The target was phosphopantetheine adenylyltransferase from the Terrabacteria group.

Target sequence: MTVAVLPASYDPITSGHVDIIKRAAHLFDRLIVAVYAHNRRKKNVLFGLDERLAMVRESLEDVQNADVMPFEGLVVDFAKAQGAQVLVRGLRAISDFEYEYQQANLNRKMSPSLEVISMFASLEYGPLSSSIVKEIAENGGDVKDFVPEPVNRRLREKYGVISR

Starting minibinder: MLEEILAILRRYREEDPDVDYVIRFDPNGNVSIEVVGENPERLREVAEELSRVLGMSAKRYTSPDGKRYKVVFKEPEEEAIRKWFGR

Backbone model:
């Protein structure tokens, strides 16, 4: 039936992202997990594109209909190029009612054939974000319950905490 | 079923640019189809049409300033996946 795109920076992918991805994968015949190739700034980012892609792929090995791809530019153009019918917006907290409608309407206006579905992470992942994960790991905190193991391993390696 | 739901929603939005909608998987484990607009008669009409397809009734809301209206269809996520998405 359908192809959907689920875009994010995935810098890094978190357990909240995995929750949304796995739920979305049940809804569509193919789910494109679209990784932004360019971070807006290219400053001292923790993980480059190739490493972010590797972590996403390793974290989703058990999701057979998930295809991990980098992209540049507007997500609506990428989704159209991939033949996708649906854009899944992954959200971490309940958004303002008006904001959700405005964002969906803008995306529909830019690509009338592209439908937008908003999907929030389950409550157990609360306001989990890549930034919070990085902050905890940078300060020596344990993030194993907040990220997939491939991410946990790479964060420990980056900050000099090697688990054997 | 999703295609039929979307066809109804798109038609109403095309006929009345003040009509908007969202499909939302919320953090409490429900899926909702929400339709908003400024014309209560149009919202009643879309609610009746969606009710026939979904086999359920909408909840209806009016904004605090009385100028906007909302109709909501809500199901537990497992039921919506099966019934609305055919999975």
């Amino acid at each position: 039936m359908t192809v959907a795109v689920l875009p994010a920076s995935y810098d890094p992918i978190t357990s909240g992202h995995v929750d949304i991805i796995k739920r979305a994968a049940h809804l569509f015949d193919r789910l494109i997990v679209a990784v932004y190739a360019h971070n807006r700034r290219k400053k001292n980012v923790l993980f480059g594109l190739d490493e972010r892609l590797a972590m996403v792929r390793e974290s989703l090995e058990d999701v057979q209909n998930a295809d991990v791809m980098p992209f540049e530019g507007l997500v609506v153009d990428f989704a159209k190029a991939q033949g996708a019918q649906v854009l899944v917006r992954g959200l971490r907290a309940i958004s303002d009612f008006e904001y959700e409608y405005q964002q969906a309407n803008l995306n529909r206006k830019m690509s009338p054939s592209l439908e937008v579905i908003s999907m929030f992470a389950s409550l157990e992942y609360g306001p989990l974000s890549s930034s919070i994960v990085k902050e905890i790991a940078e300060n020596g905190g344990d993030v194993k319950d907040f990220v997939p193991e491939p991410v946990n391993r790479r964060l420990r390696e980056k900050y000099g905490v090697i688990s054997r | 079923m999703l295609e039929e739901i979307l066809a109804i929603l798109r038609r109403y939005r095309e006929e009345d640019p003040d009509v908007d909608y969202v499909i939302r998987f919320d953090p409490n484990g429900n899926v909702s189809i929400e339709v908003v607009g400024e014309n209560p008669e149009r919202l009643r009409e879309v609610a009746e049409e969606l009710s026939r397809v979904l086999g359920m009734s909408a909840k209806r809301y009016t904004s605090p300033d009385g100028k906007r209206y909302k109709v909501v269809f809500k199901e537990p996520e497992e039921e919506a996946i099966r019934k609305w998405f055919g999975r």

All structures and effects on binding described here were computed predictions, not experimental measurements.

## Leu6Tyr

Leu6, in the binder's first helix, rested against the target's Glu115. Leu6Tyr gave a better predicted binder and became the parent sequence. Tyr6 kept the same partner, and its broader ring may have covered more of the glutamate side chain.

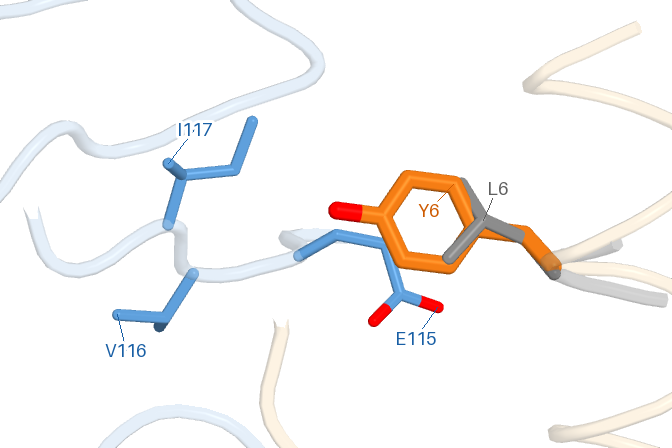
Leu6Tyr, with the old side chain in gray, the new one in orange, and target residues Glu115, Val116 and Ile117 in blue. Throughout, dashed lines are the polar contacts of just the one model drawn; the discussion ignores those that don't recur across predictions.

## Arg68Lys

The binder's loop residue Arg68 had paired with target Glu98 in the starting design but had no stable partner in the parent sequence. The predicted affinity of the Arg68Lys variant came out behind, so arginine stayed. The binder shifted, leaving Lys68 grazing target His26. Since the charge was preserved, arginine's reach or hydrogen bonding may have mattered.

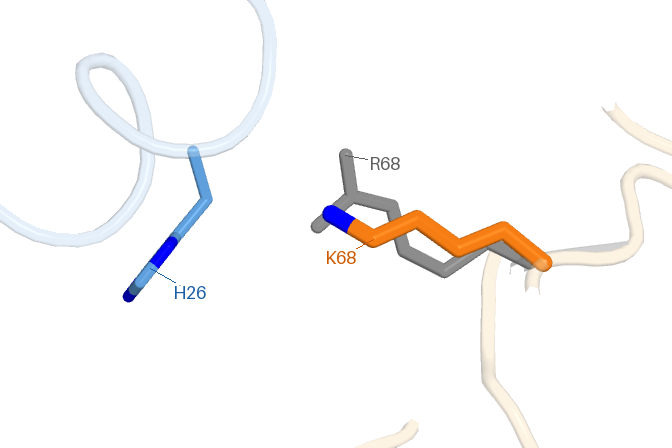
Arg68Lys near target His26, with the old binder laid onto the new pose.

## Glu34Asn

Glu34, on the binder's second strand, made no lasting contact with the target. The Glu34Asn variant was predicted to bind no differently and was not kept. Asn34 found no partner either, which probably explains why losing the charge mattered little.

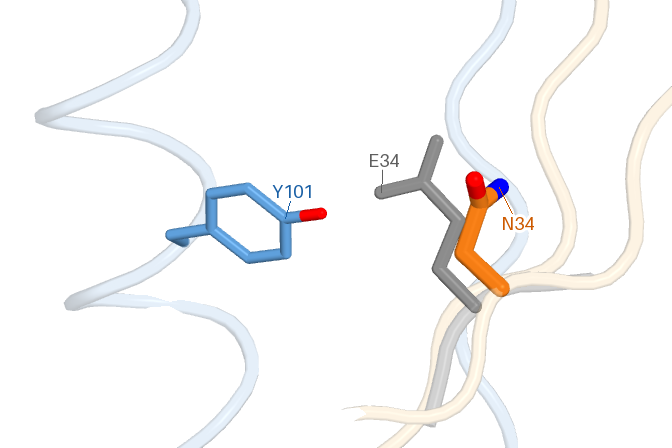
Glu34Asn with target Tyr101.

## Val22Leu + Arg68Lys

Val22, on the binder's first strand, lay against target Tyr101, while Arg68 had no consistent contact. With Val22Leu + Arg68Lys, modelled engagement with the target faded, and both substitutions were dropped. The binder sat differently, with Leu22 against target Ile117 and Lys68 brushing His26. Arg68Lys had been unfavorable alone and could account for the loss, leaving leucine's effect unresolved.

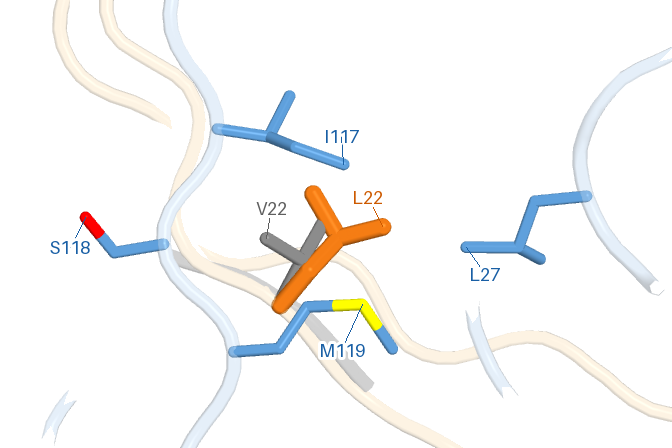
Val22Leu with target Leu27, Ile117, Ser118 and Met119, with the old binder laid onto the new pose.

## Ile23Val + Arg24Asn

On the binder's first strand, Ile23 shared a backbone hydrogen bond with target Ser118, while Arg24 touched Phe120 and formed a salt bridge with Glu100. Ile23Val + Arg24Asn produced looser predicted binding than the parent sequence and was set aside. Val23 kept the backbone bond and touched target Ile117, and Asn24 lay against Ser118 and Phe120. The short, neutral asparagine could not replace the salt bridge, a plausible cause, although neither substitution was tried alone.

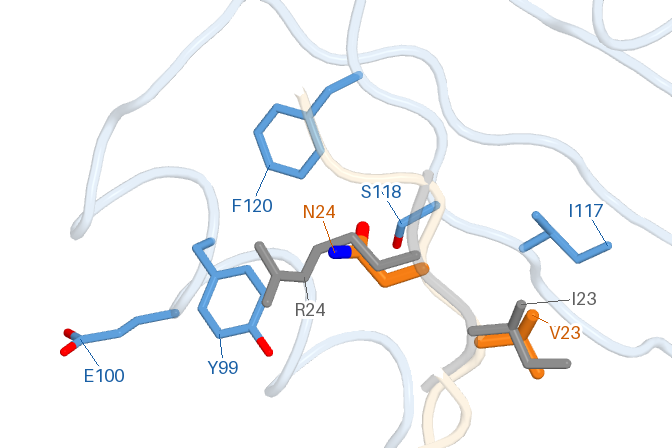
Ile23Val + Arg24Asn with target Glu100, Ile117, Ser118 and Phe120.

## Arg10Phe + Phe85Tyr

Arg10, in the binder's first helix, formed a salt bridge with target Glu115, and Phe85, in the third, nestled against Leu27 and Ile117. Arg10Phe + Phe85Tyr gave a far worse predicted binder and was discarded. The variant could not be placed reliably on the target. Removing a charge pair, pushing a hydroxyl into a hydrophobic contact, or both may have been responsible.

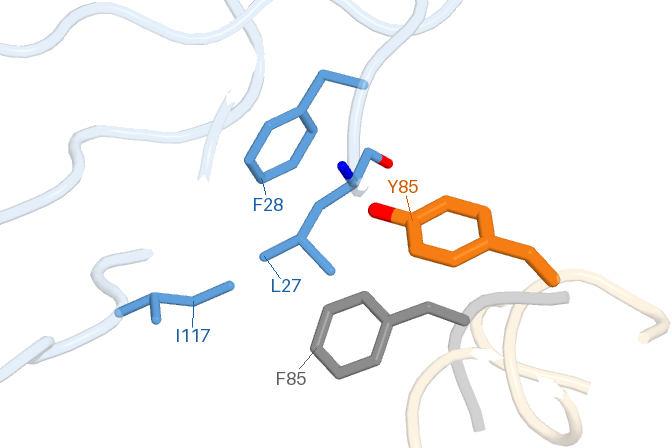
Phe85Tyr with target Leu27, Phe28 and Ile117, with the variant laid onto the earlier pose.

## Ile23Asp + Phe25Leu

The binder's Ile23 and Phe25 both hydrogen-bonded to the backbone of target Ser118. Phe25 also bonded to the backbone of Phe120 and set its ring against Leu27, Ile117 and Met119. The computed affinity of Ile23Asp + Phe25Leu fell far behind that of the parent sequence, which was retained. No dependable binding arrangement emerged. Burying aspartate beside hydrophobic residues would be costly, and leucine may have filled the ring's space poorly.

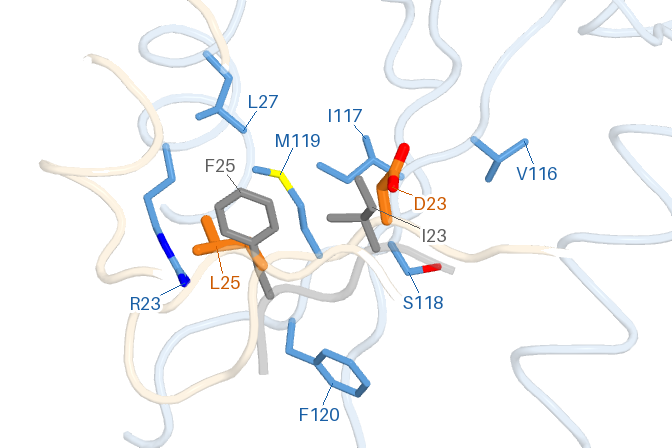
Ile23Asp + Phe25Leu with target Leu27, Ile117, Ser118, Met119 and Phe120.

## Phe85Tyr

Phe85Tyr alone added a hydroxyl to the binder ring that contacted target Leu27 and Ile117. This variant was predicted to bind far worse and was rejected. The binder adopted another orientation, with Tyr85 against target Phe97 and Glu98. The original hydrophobic site apparently could not accommodate the hydroxyl, which may have been enough to explain the earlier result with Arg10Phe.

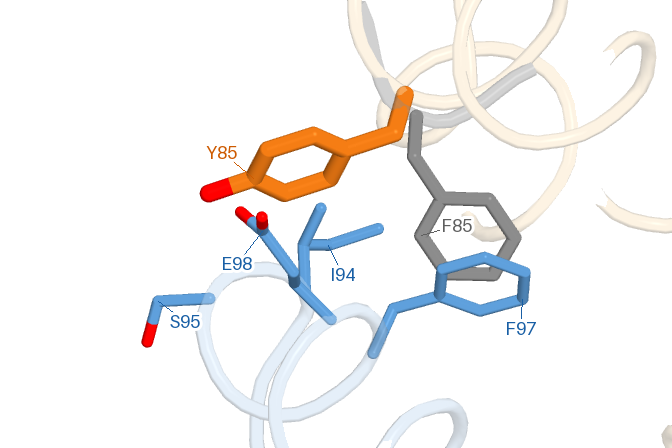
Phe85Tyr with target Phe97 and Glu98, with the old binder laid onto the new pose.

## Asn30Tyr + Glu34Asn + Ile81Thr

Asn30 and Glu34, on the binder's second strand, lacked regular target contacts, while Ile81 in the third helix touched target Leu27. Predicted engagement intensified with Asn30Tyr + Glu34Asn + Ile81Thr, and all three entered the parent sequence. Thr81 still touched Leu27, and the other two remained without partners. Elsewhere, binder Arg87 gained a hydrogen bond to the backbone of target Phe28. The smaller threonine may have let the binder's end settle closer, but no single substitution could be credited.

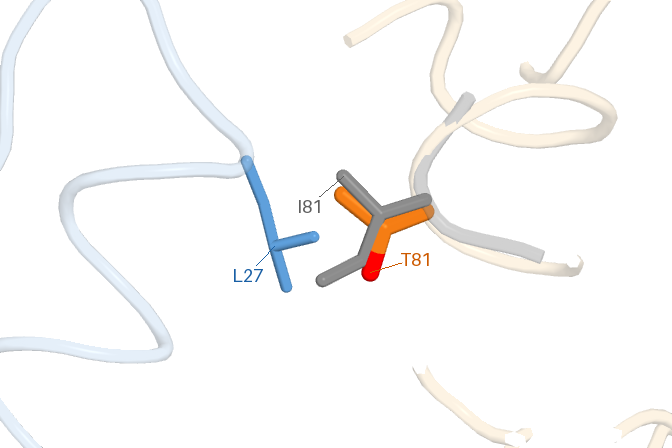
Ile81Thr with target Leu27.

## Asp20Arg + Tyr21Ile + Ser63Gly

On the binder's first strand, Asp20 formed a salt bridge with target Arg108, and Tyr21 leaned on Glu115 and hydrogen-bonded to it. The loop residue Ser63 had no stable contact. Asp20Arg + Tyr21Ile + Ser63Gly produced looser computed binding and was not carried forward.

Arg20 reached target Ala104 and hydrogen-bonded to Asn105, but brought its positive charge close to Arg108. Ile21 only grazed Ala104, as Gly63 did Phe97. Repulsion and the lost tyrosine contacts probably outweighed the gains, which included a salt bridge from binder Arg13 to target Glu115.

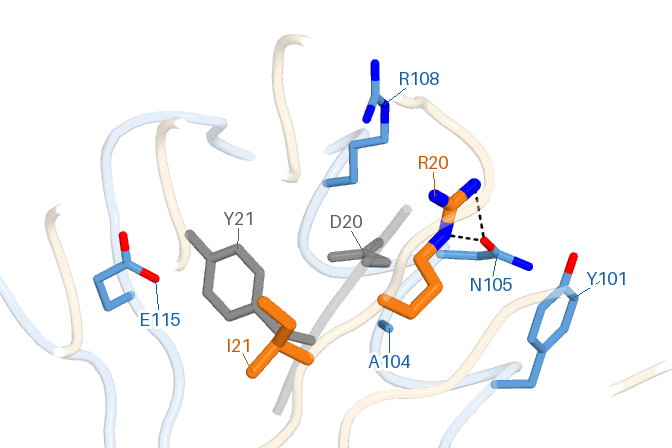
Asp20Arg + Tyr21Ile with target Ala104, Asn105, Arg108 and Glu115.

## Arg10Ala + Phe25Tyr + Asn34Gln

Binder Arg10 paired with target Glu115, Phe25 sat among Leu27, Ile117 and Met119, and Asn34 had no persistent partner. Arg10Ala + Phe25Tyr + Asn34Gln made a far worse predicted binder, leaving the parent sequence unchanged. Its position on the target was too uncertain to assign contacts. The likeliest causes were the removal of a salt bridge and the addition of a hydroxyl at a hydrophobic site.

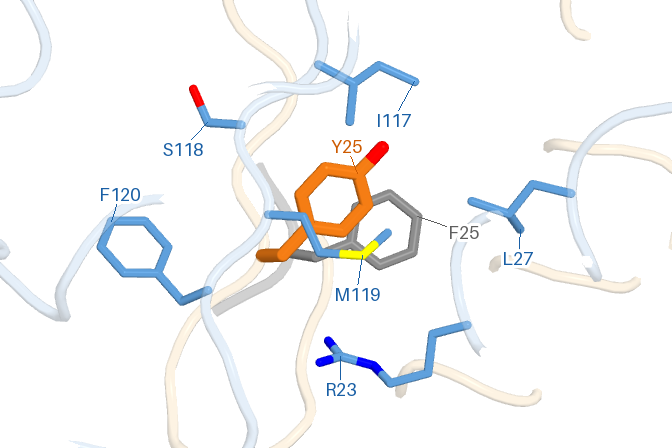
Phe25Tyr with target Leu27, Ile117 and Met119, with the variant laid onto the earlier pose.

## Asp18Thr + Val22Leu

The binder's loop residue Asp18 had no lasting contact, and Val22 now only skimmed target Ser118. The predicted affinity of Asp18Thr + Val22Leu came out ahead, making it the new parent sequence. Thr18 remained unengaged, whereas Leu22 fitted against target Glu100, Tyr101 and Ser118. Leucine's longer reach probably helped, although it was not isolated. Its earlier pairing with Arg68Lys suggests that one substitution can mask another's value.

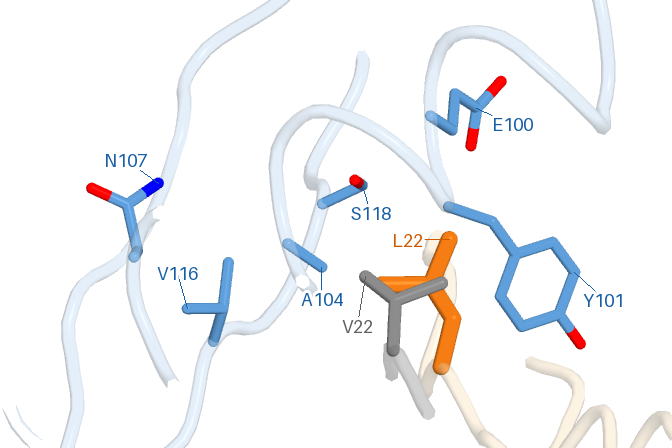
Val22Leu with target Glu100, Tyr101 and Ser118.

## Pro40Lys + Arg68Lys + Lys70Glu

Pro40, in the binder's second helix, had no regular partner. Arg68 by now had regained its salt bridge with target Glu98, and Lys70, on the fourth strand, brushed Phe97. The Pro40Lys + Arg68Lys + Lys70Glu variant was predicted to bind about as well as the parent sequence and was not adopted. Lys40 found no partner, while Lys68 and Glu70 made only glancing contact with target Glu98 and Tyr101, respectively. The contacts did not explain why losing the salt bridge was tolerated.

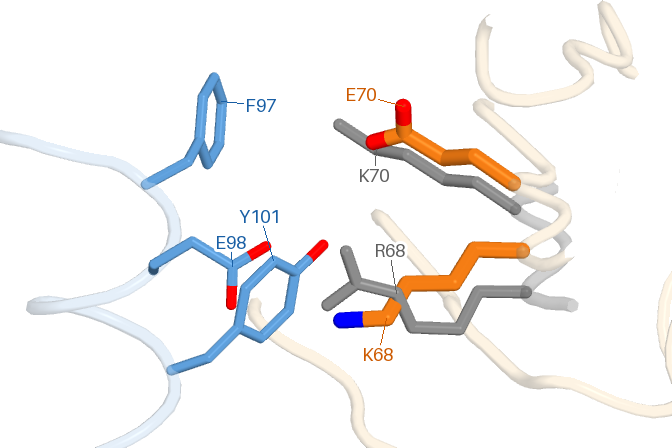
Arg68Lys + Lys70Glu with target Phe97, Glu98 and Tyr101.

## Asn34Phe

In this parent sequence, binder Asn34 rested on target Phe97. Modelled engagement remained steady with Asn34Phe, so asparagine stayed. Phe34 met target Glu100, and binder Arg24 and Arg68 picked up contacts, but Leu22 lost its contact with target Tyr101. These changes may have cancelled out.

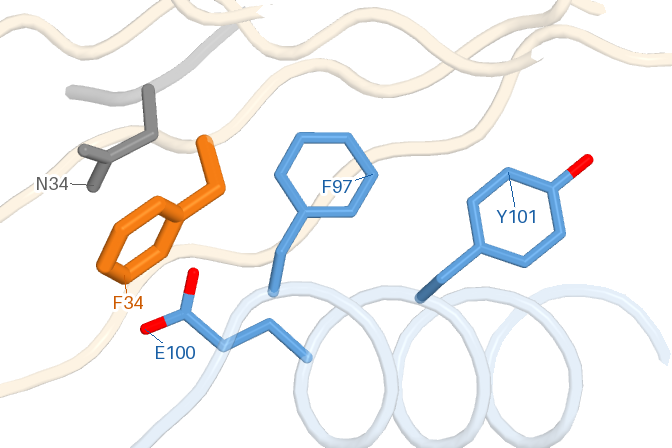
Asn34Phe with target Phe97, Glu100 and Tyr101.

## Phe25Tyr

Binder Phe25 lay against target Leu27, Ile117 and Met119, with backbone bonds to Ser118 and Phe120. Phe25Tyr alone produced looser predicted binding and was not kept. Tyr25 preserved these contacts, and binder Tyr6 gained a hydrogen bond to the backbone of target Val116. However, binder Phe85 lost its hold on Leu27 and Ile117, suggesting that the hydroxyl displaced the other ring sharing this patch.

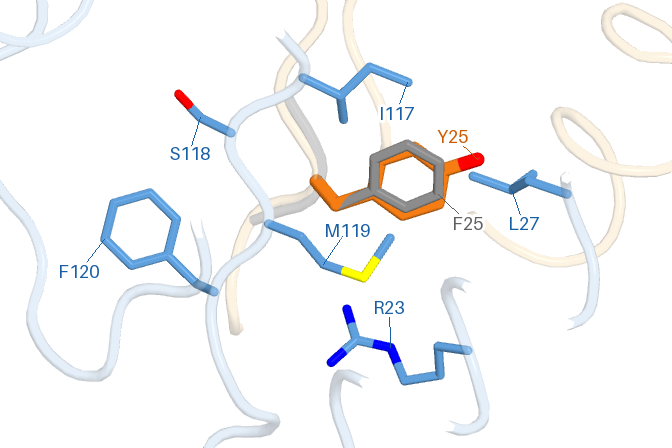
Phe25Tyr with target Leu27, Ile117, Ser118, Met119 and Phe120.

## Leu22Val + Arg87Lys

Binder Leu22 contacted target Glu100, Tyr101 and Ser118. The terminal Arg87 lay along target Leu27 and Phe28, hydrogen-bonded to Thr2 and formed a salt bridge with Asp29. Leu22Val + Arg87Lys gave a worse predicted binder and was discarded. Val22 only skimmed the target, and Lys87 kept Leu27 and Asp29 but lost Thr2 and Phe28. Either shorter side chain could have contributed to the decline.

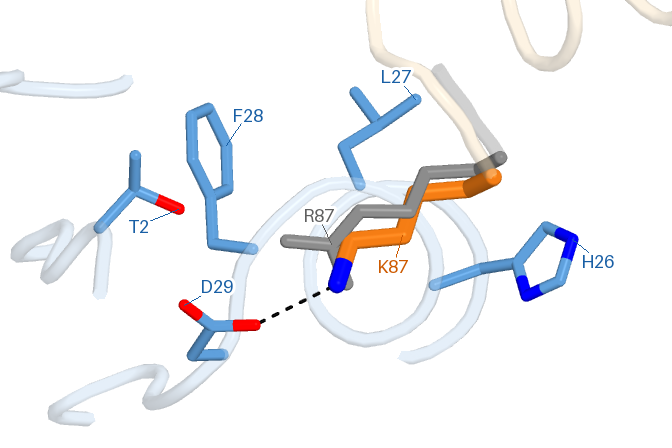
Arg87Lys with target Thr2, Leu27, Phe28 and Asp29.

## What the predictions favor

The best design carried Leu6Tyr + Asp18Thr + Val22Leu + Asn30Tyr + Glu34Asn + Ile81Thr. It was predicted to bind far better than the starting design, with a confidently modelled interface.

Final sequence: MLEEIYAILRRYREEDPTVDYLIRFDPNGYVSINVVGENPERLREVAEELSRVLGMSAKRYTSPDGKRYKVVFKEPEEEATRKWFGR

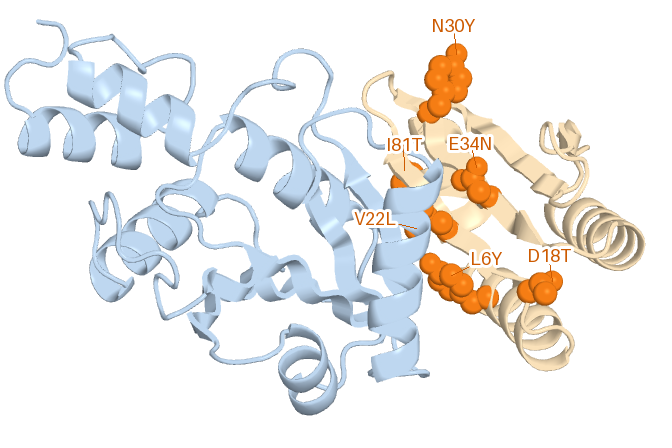
The final complex, with the target in pale blue, the binder in pale orange and side chains that differ from the start as orange spheres.

The predictions favor a binder strand that pairs, through the backbone at positions 23 and 25, with target Ser118 and Phe120. Beside it, the target's hydrophobic patch of Leu27, Ile117 and Met119 is best served by a nonpolar residue at binder position 23 and phenylalanines at 25 and 85. Tyrosine at 6 and probably leucine at 22 improve the surrounding fit.

Around this core, the favored designs match the target's charges and polar groups: binder Arg10 and Tyr21 with Glu115, Asp20 with Arg108, Arg68 with Glu98, and Arg87 with Asp29 and Thr2. They also keep Arg24 against target Phe120. Most of these preferences rest on combined substitutions and are less certain, while position 34 accepts quite different side chains.

The predictions argue most clearly against tyrosine at binder position 25 or 85. They also suggest avoiding a charge at 23, a positive residue facing target Arg108, and the assumption that lysine can always stand in for arginine.